A tryptophan, the only one in the sequence, lies in the binding site of this target, a bacterial Cupin 2 conserved barrel domain protein. The binder is a 91-residue minibinder. Every structure and every change in binding here comes from computation on predicted interfaces, and none is measured.

Target: MGKVSGVDMKSDPYAKYVIKTDIKFKPLEKITADRIIHDCPHDWFNQTLCKLNNSVVRLGIFKGEFHFHKHDNEDEFFFVLDGTFFVDYENKTIELKRHQGIVVPKGVVHRTRATKKAVVLMVELDSVTATGD

Starting design: GEVVSEEDMEEVEIPRIDIKKKKFPDKTVFYTKVYVRGNVLNVVLTATYDKKEKEWNYRAEVREEELKKAGITKKQENYIAMQVLVAIYGG

A model of the two together, with the target as the first chain:
Amino acid sequence: MGKVSGVDMKSDPYAKYVIKTDIKFKPLEKITADRIIHDCPHDWFNQTLCKLNNSVVRLGIFKGEFHFHKHDNEDEFFFVLDGTFFVDYENKTIELKRHQGIVVPKGVVHRTRATKKAVVLMVELDSVTATGD
Amino acid sequence: GEVVSEEDMEEVEIPRIDIKKKKFPDKTVFYTKVYVRGNVLNVVLTATYDKKEKEWNYRAEVREEELKKAGITKKQENYIAMQVLVAIYGG
Repeated sequence: MGKVSGVDMKSDPYAKYVIKTDIKFKPLEKITADRIIHDCPHDWFNQTLCKLNNSVVRLGIFKGEFHFHKHDNEDEFFFVLDGTFFVDYENKTIELKRHQGIVVPKGVVHRTRATKKAVVLMVELDSVTATGD
Repeated sequence: GEVVSEEDMEEVEIPRIDIKKKKFPDKTVFYTKVYVRGNVLNVVLTATYDKKEKEWNYRAEVREEELKKAGITKKQENYIAMQVLVAIYGG
């Protein structure tokens, strides 16, 4: 067996990319995002807030440009809570301002970007989780 | 963060249907396939919980021969590792 190469993606306070996968809010628990948004120092932050049937609701706090990708098996819902969020697909760009959203269907190659900090609510199928149930 | 030139990496695809998850008491392991430059990289992402710091650590591993075959530099490997993490958890 050949040697492996590894990349460590540490969870630290000045990391550029942070993902928190634990379900933060239980059923019947009030979902509150203001402190999460206020305290976030990262350029790309994604936190699962809660589970809803077979989907998860996530809070995204984004600054920068992200790579083109697609999801073969799930639609993605984006809804802007604050700032301006761009979705590039095909030869088009959709600008989403506060209280605007879009569904990106499965199979559509797209990228997301925000020139200034954008706060985005996301919903997608809960097909994969990192940690315990 | 570091901005990677998208011309070299425009064809990076990480289909979630190809992701397999194996859960252990103190870690979760994701087996993923990354399609890039006409090659398939088998990237294993391990999520390990640090009980002292009460947070998750992530490590992406791939065979060196696969990286070499695909012409992937270390900088590009770092980018791919982040894209694997995003494919699992992000939008």

At the outset, binder strand 4 pairs with the target's N-terminal strand, while binder helix 2 lies against target V7, M9, Y17, I19 and W44. All replacements are in the binder.

## Candidate 1: L45V+R63A

Binder L45, in strand 3, grazes target M9, and R63, in strand 4, brushes target M1, K3 and V4. The candidate is a far better predicted binder and becomes the best design so far. Neither new side chain makes much contact, but the pose shifts: binder I14 gains target H67, while binder R16 leaves target R58 and E74. The rearrangement may explain the gain, though neither replacement is isolated.

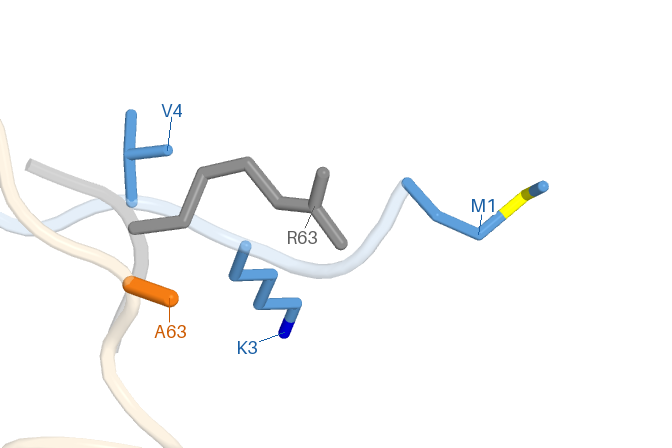
R63A beside target M1, K3 and V4, with the old side chain gray, the new one orange and the target blue. These views use one predicted model apiece and draw its polar contacts as dashes; the discussion ignores those that don't recur across predictions.

## Candidate 2: I14V+V86I

Binder loop residue I14 packs and hydrogen-bonds with target H67, and V86, in helix 2, meets target Y17 and W44. Predicted binding is about unchanged, so both are dropped. The new residues keep those contacts, suggesting room for small differences in hydrophobic bulk.

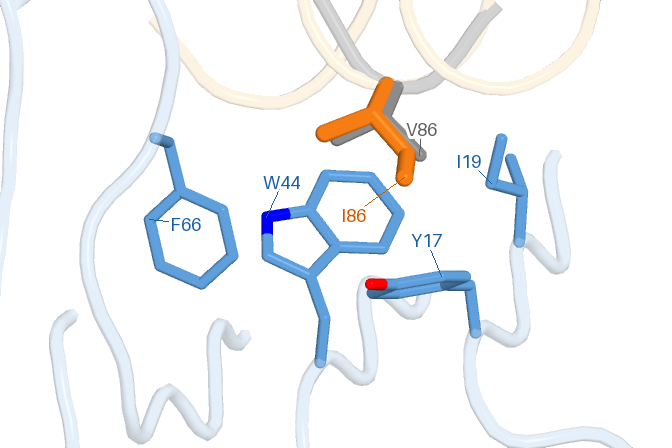
V86I with target Y17, I19, W44 and F66.

## Candidate 3: E61Y+K74F

In strand 4, binder E61 rests on target V4; in helix 2, K74 hydrogen-bonds to the backbone of target G6. This is an equivalent predicted binder and is not kept. Neither aromatic ring finds a firm contact, and the lost hydrogen bond seems dispensable.

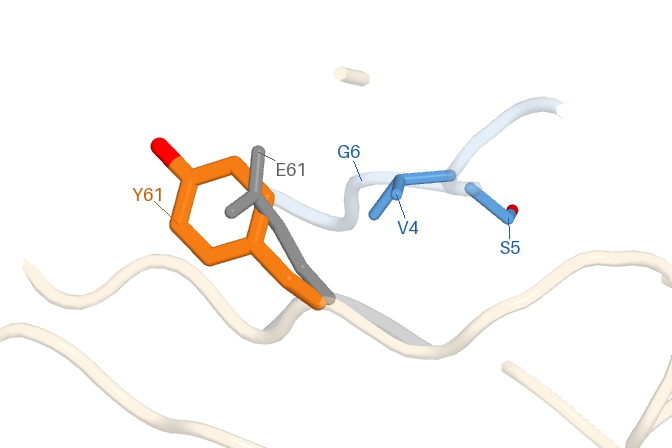
E61Y near target V4, S5 and G6.

## Candidate 4: I14Q+P25T

Binder I14 holds target H67, while loop residue P25 has no lasting partner. The prediction hardly moves, and neither is retained. Glutamine only skims target H67, but binder P15 now packs there, perhaps compensating.

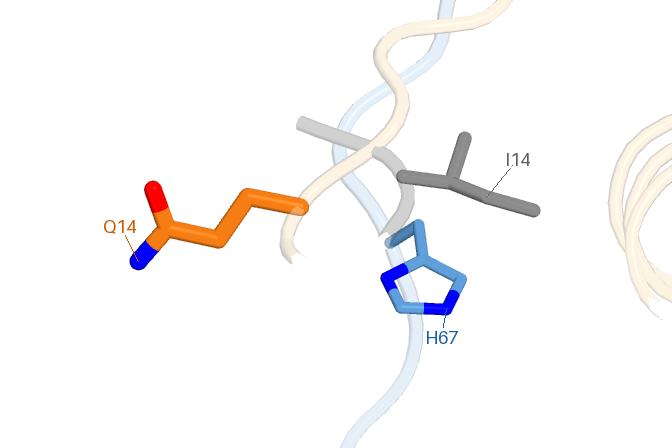
I14Q beside target H67.

## Candidate 5: A63R+V86K

Binder A63 lightly touches target K3 and V4, and V86 sits on target Y17 and W44. The result is a comparable predicted binder, also set aside. Lysine keeps both aromatic partners and adds target F66, probably using its hydrocarbon stem. The arginine returns without evident cost, hinting that its removal alone does not explain the earlier gain.

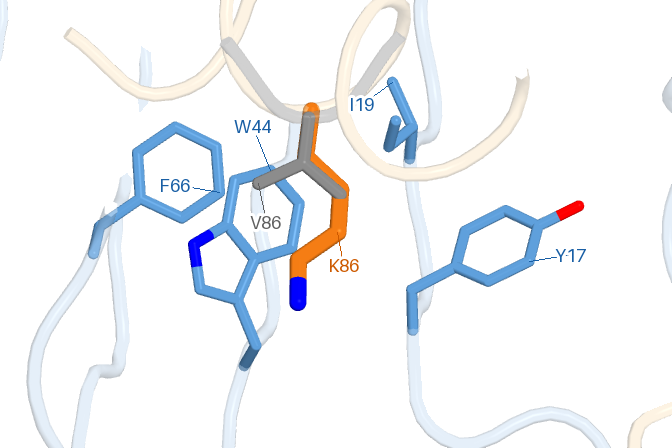
V86K among target Y17, I19, W44 and F66.

## Candidate 6: A81E+Q83Y

On helix 2, binder A81 nestles against target V7 and M9, and Q83 hydrogen-bonds to target Y17 and H67. A far poorer predicted binder results, and it is discarded. The pose shifts, taking E81 away from its hydrophobic partners, while Y83 packs without the hydrogen bonds. A charge in that snug nonpolar spot is a plausible cause.

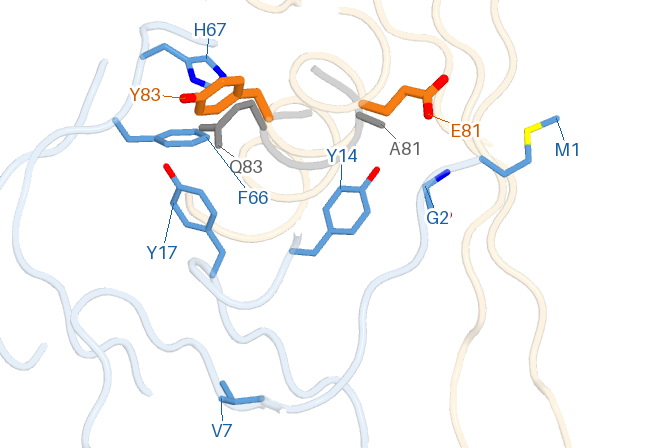
A81E+Q83Y with target M1, G2, V7, Y14, Y17, F66 and H67.

## Candidate 7: P15T+V62F

Binder P15 grazes target F68 from a loop, and V62, in strand 4, pairs with target S5. Predicted binding holds level, and the pair is left behind. Phenylalanine preserves the pairing, as one might expect of a backbone interaction, and threonine stays peripheral.

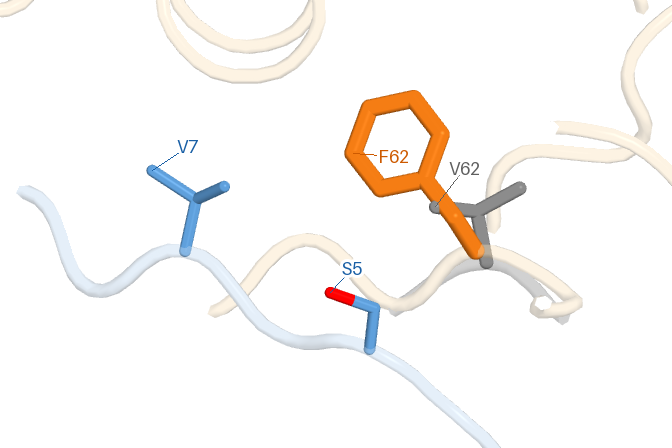
V62F alongside target S5 and V7.

## Candidate 8: E2K+R16V

Binder loop residue E2 brushes target D8. R16, in strand 1, packs on target V109 near the like charge of target K70. This one is a poorer predicted binder and is dropped. K2 finds no steady partner, and V16 takes over binder I17's backbone bonds to target F68 and K70. That slip in strand register may cost more than removing the repulsion saves.

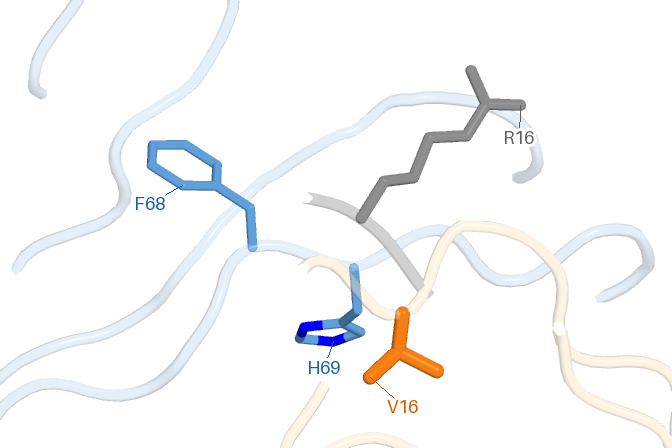
R16V with target F68 and H69, the old binder laid onto the new pose.

## Candidate 9: F30Y+E77L

Binder F30, in strand 2, touches target S127; E77, in helix 2, hydrogen-bonds to target S5 and packs on V7. It is neither a better nor a poorer predicted binder, so nothing carries forward. Tyrosine loses the contact, leucine keeps target V7, and binder E64 picks up the bond to target S5, possibly offsetting the loss.

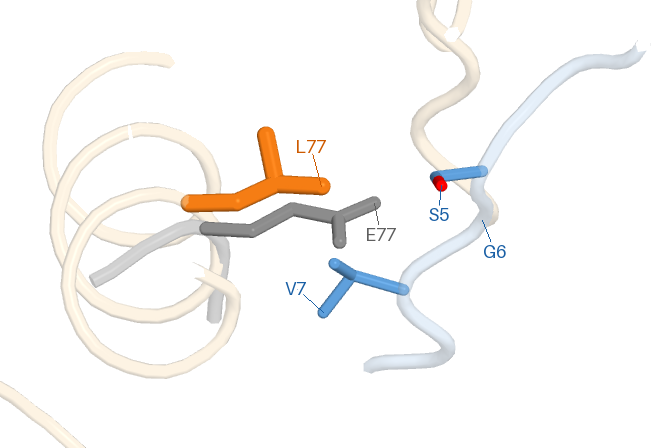
E77L beside target S5, G6 and V7.

## Candidate 10: K20E+K23R

In strand 1, binder K20 skims target D72 and N73, while K23 bonds to the backbone of target D126 and packs on S127. The prediction is much the same, and neither stays. Arginine, another long hydrogen-bond donor, keeps target D126 and reaches T129. E20 remains marginal, which may excuse the charge reversal.

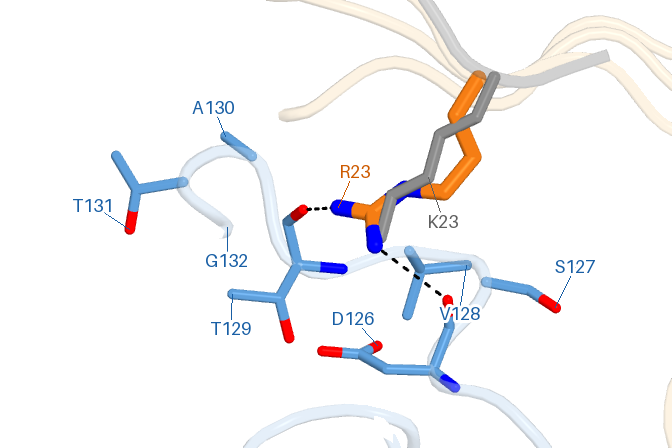
K23R along target D126 to G132.

## Candidate 11: Q83M+A87S

Binder Q83 hydrogen-bonds to target Y17 and H67; further along helix 2, A87 packs on target H69 and bonds through its backbone to H71. They yield a similar predicted binder and are not adopted. Serine mimics alanine, and methionine substitutes packing for glutamine's hydrogen bonds, which therefore look inessential.

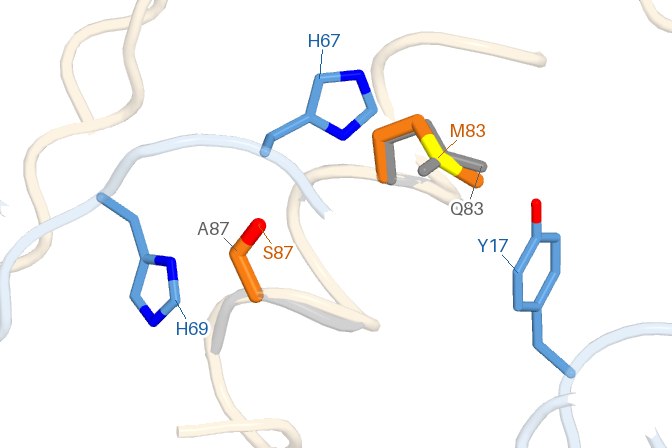
Q83M+A87S with target Y17, H67 and H69.

## Candidate 12: A63Y+A87M

Binder A63 scarcely reaches target K3 and V4, and A87 contacts target H69 and H71. Together the replacements give a better predicted binder, now the best design so far. Tyrosine packs on target G2 and V4, while methionine spreads across target F66, H67 and H69. Both probably cover surface that alanine cannot reach, and their shares cannot be separated.

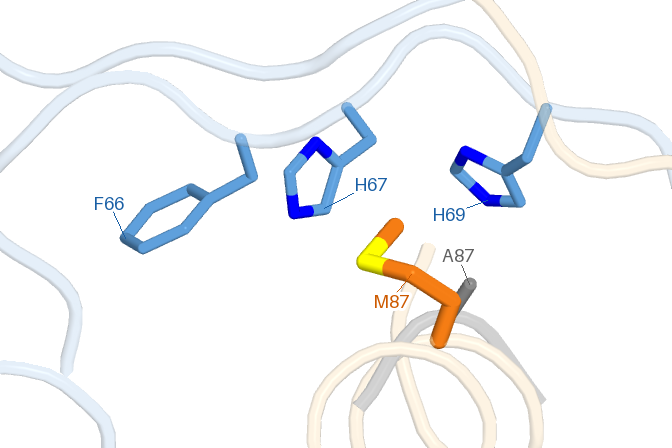
A87M against target F66, H67 and H69.

## Candidate 13: E6M+I19Q

Binder loop residue E6 packs on target Y14 and A15 and hydrogen-bonds to the backbone of A15 and K16. I19, in strand 1, pairs with target K70 and D72. The candidate is a far poorer predicted binder and goes no further. Q19 keeps the pairing and adds a bond to target H71, but M6 only packs on target K16. Losing the glutamate's anchoring may matter, as may making the strand more polar.

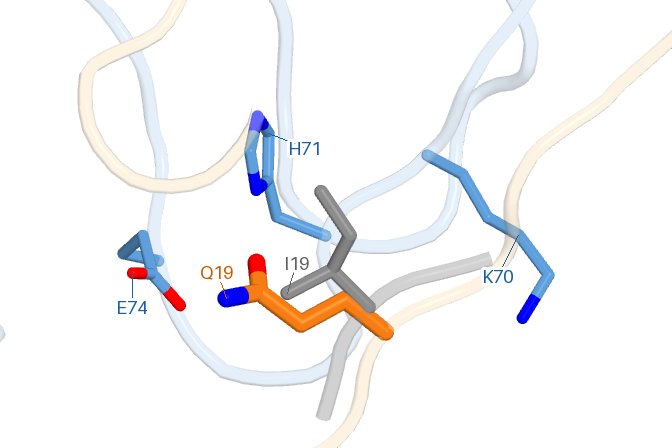
I19Q near target K70, H71 and E74.

## Candidate 14: A47S+L85F

Binder A47, in strand 3, grazes target V128, and L85, in helix 2, packs on target M9 and I19. The pair makes a poorer predicted binder and is rejected. Serine has no stable contact, while phenylalanine keeps both partners and adds target K10. The contacts do not explain the decline, though crowding by the ring is possible.

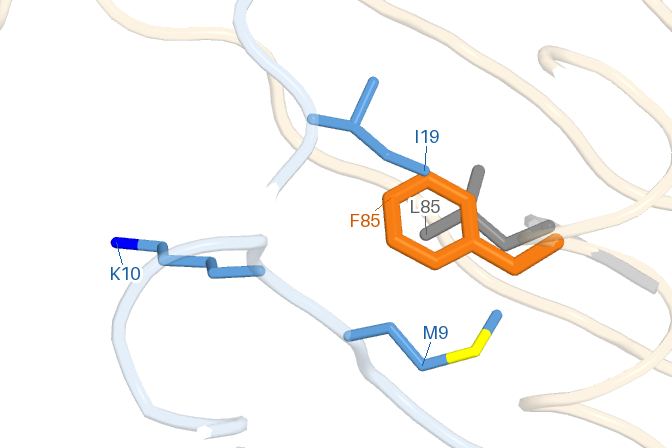
L85F with target M9, K10 and I19.

## Candidate 15: R16V+R59Y

Binder R16 sits by target V109 and K70; R59, in strand 4, packs on target G6 and forms a salt bridge with D8. Out comes a far poorer predicted binder, which is not kept. V16 again pairs with target F68, and Y59 covers target G6 to D8 without the salt bridge. The missing charge may compound a disturbance of strand 1.

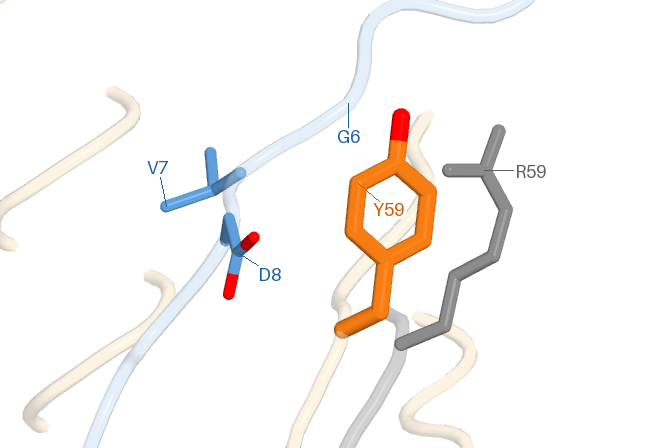
R59Y over target G6, V7 and D8.

## Candidate 16: K21G+E64Q

Binder K21, in strand 1, forms a salt bridge with target E74 and hydrogen-bonds to N73 and S127. E64, in helix 1, pairs with target K3. This is a far poorer predicted binder and is abandoned. Glutamine keeps the pairing, whereas glycine loses the whole network, and binder K23 releases target D126 and S127. The missing lysine is the likelier cause.

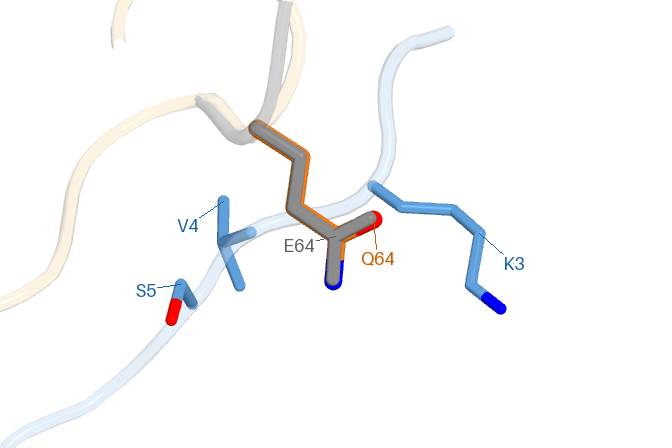
E64Q beside target K3, V4 and S5, the old binder laid onto the new pose.

## Candidate 17: N57Q+A81I

Binder N57, in strand 4, hydrogen-bonds to target K10, and A81 lies on target V7 and M9. Changing them gives a far poorer predicted binder, so both revert. Glutamine loses the bond. Isoleucine keeps its partners, but binder V4 and K74 lose target V7 and G6, respectively. As with glutamate earlier, position 81 may lack room for a larger side chain.

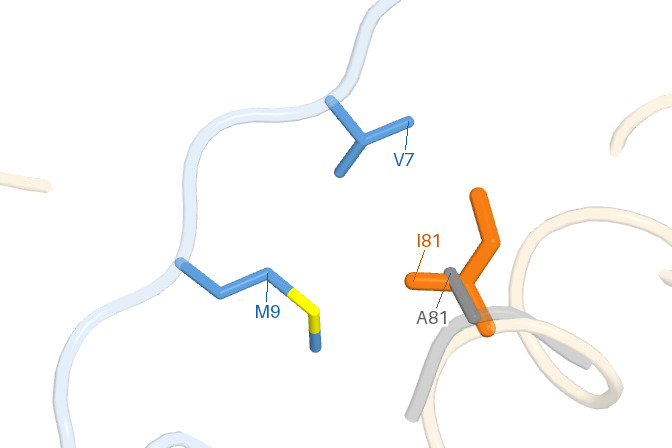
A81I against target V7 and M9.

## What the target wants

The overall best is candidate 12, a far better predicted binder than the start, from which it differs by L45V+R63Y+A87M.

Final design: GEVVSEEDMEEVEIPRIDIKKKKFPDKTVFYTKVYVRGNVLNVVVTATYDKKEKEWNYRAEVYEEELKKAGITKKQENYIAMQVLVMIYGG

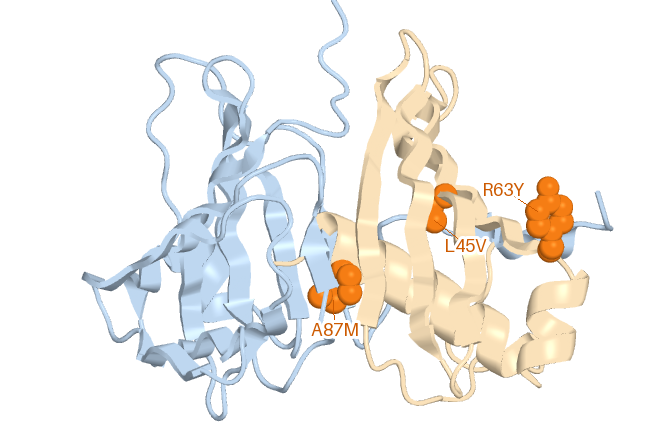
The whole final complex, target pale blue and binder pale orange, with side chains that differ from the start as orange spheres.

The predictions favor pairing along two target strands: binder Y58, A60, V62 and E64 with the target's N-terminal segment, and binder I17 and I19 with target F68, K70 and D72. Binder helix 2 supplies nonpolar packing, with a small residue at 81 and leucine at 85 against target M9. The favored design also has tyrosine at 63 over target V4 and methionine at 87 over target F66, H67 and H69.

Among the binder's polar anchors, the predictions favor keeping E6 for the target backbone at A15 and K16, K21 for target E74, N57 for target K10 and R59 for target D8. Binder positions 14, 62, 77 and 86 look tolerant. Bulk or charge at binder 81, a ring at 85, valine at 16 and glutamine at 19 appear best avoided, although each was tried only alongside another replacement.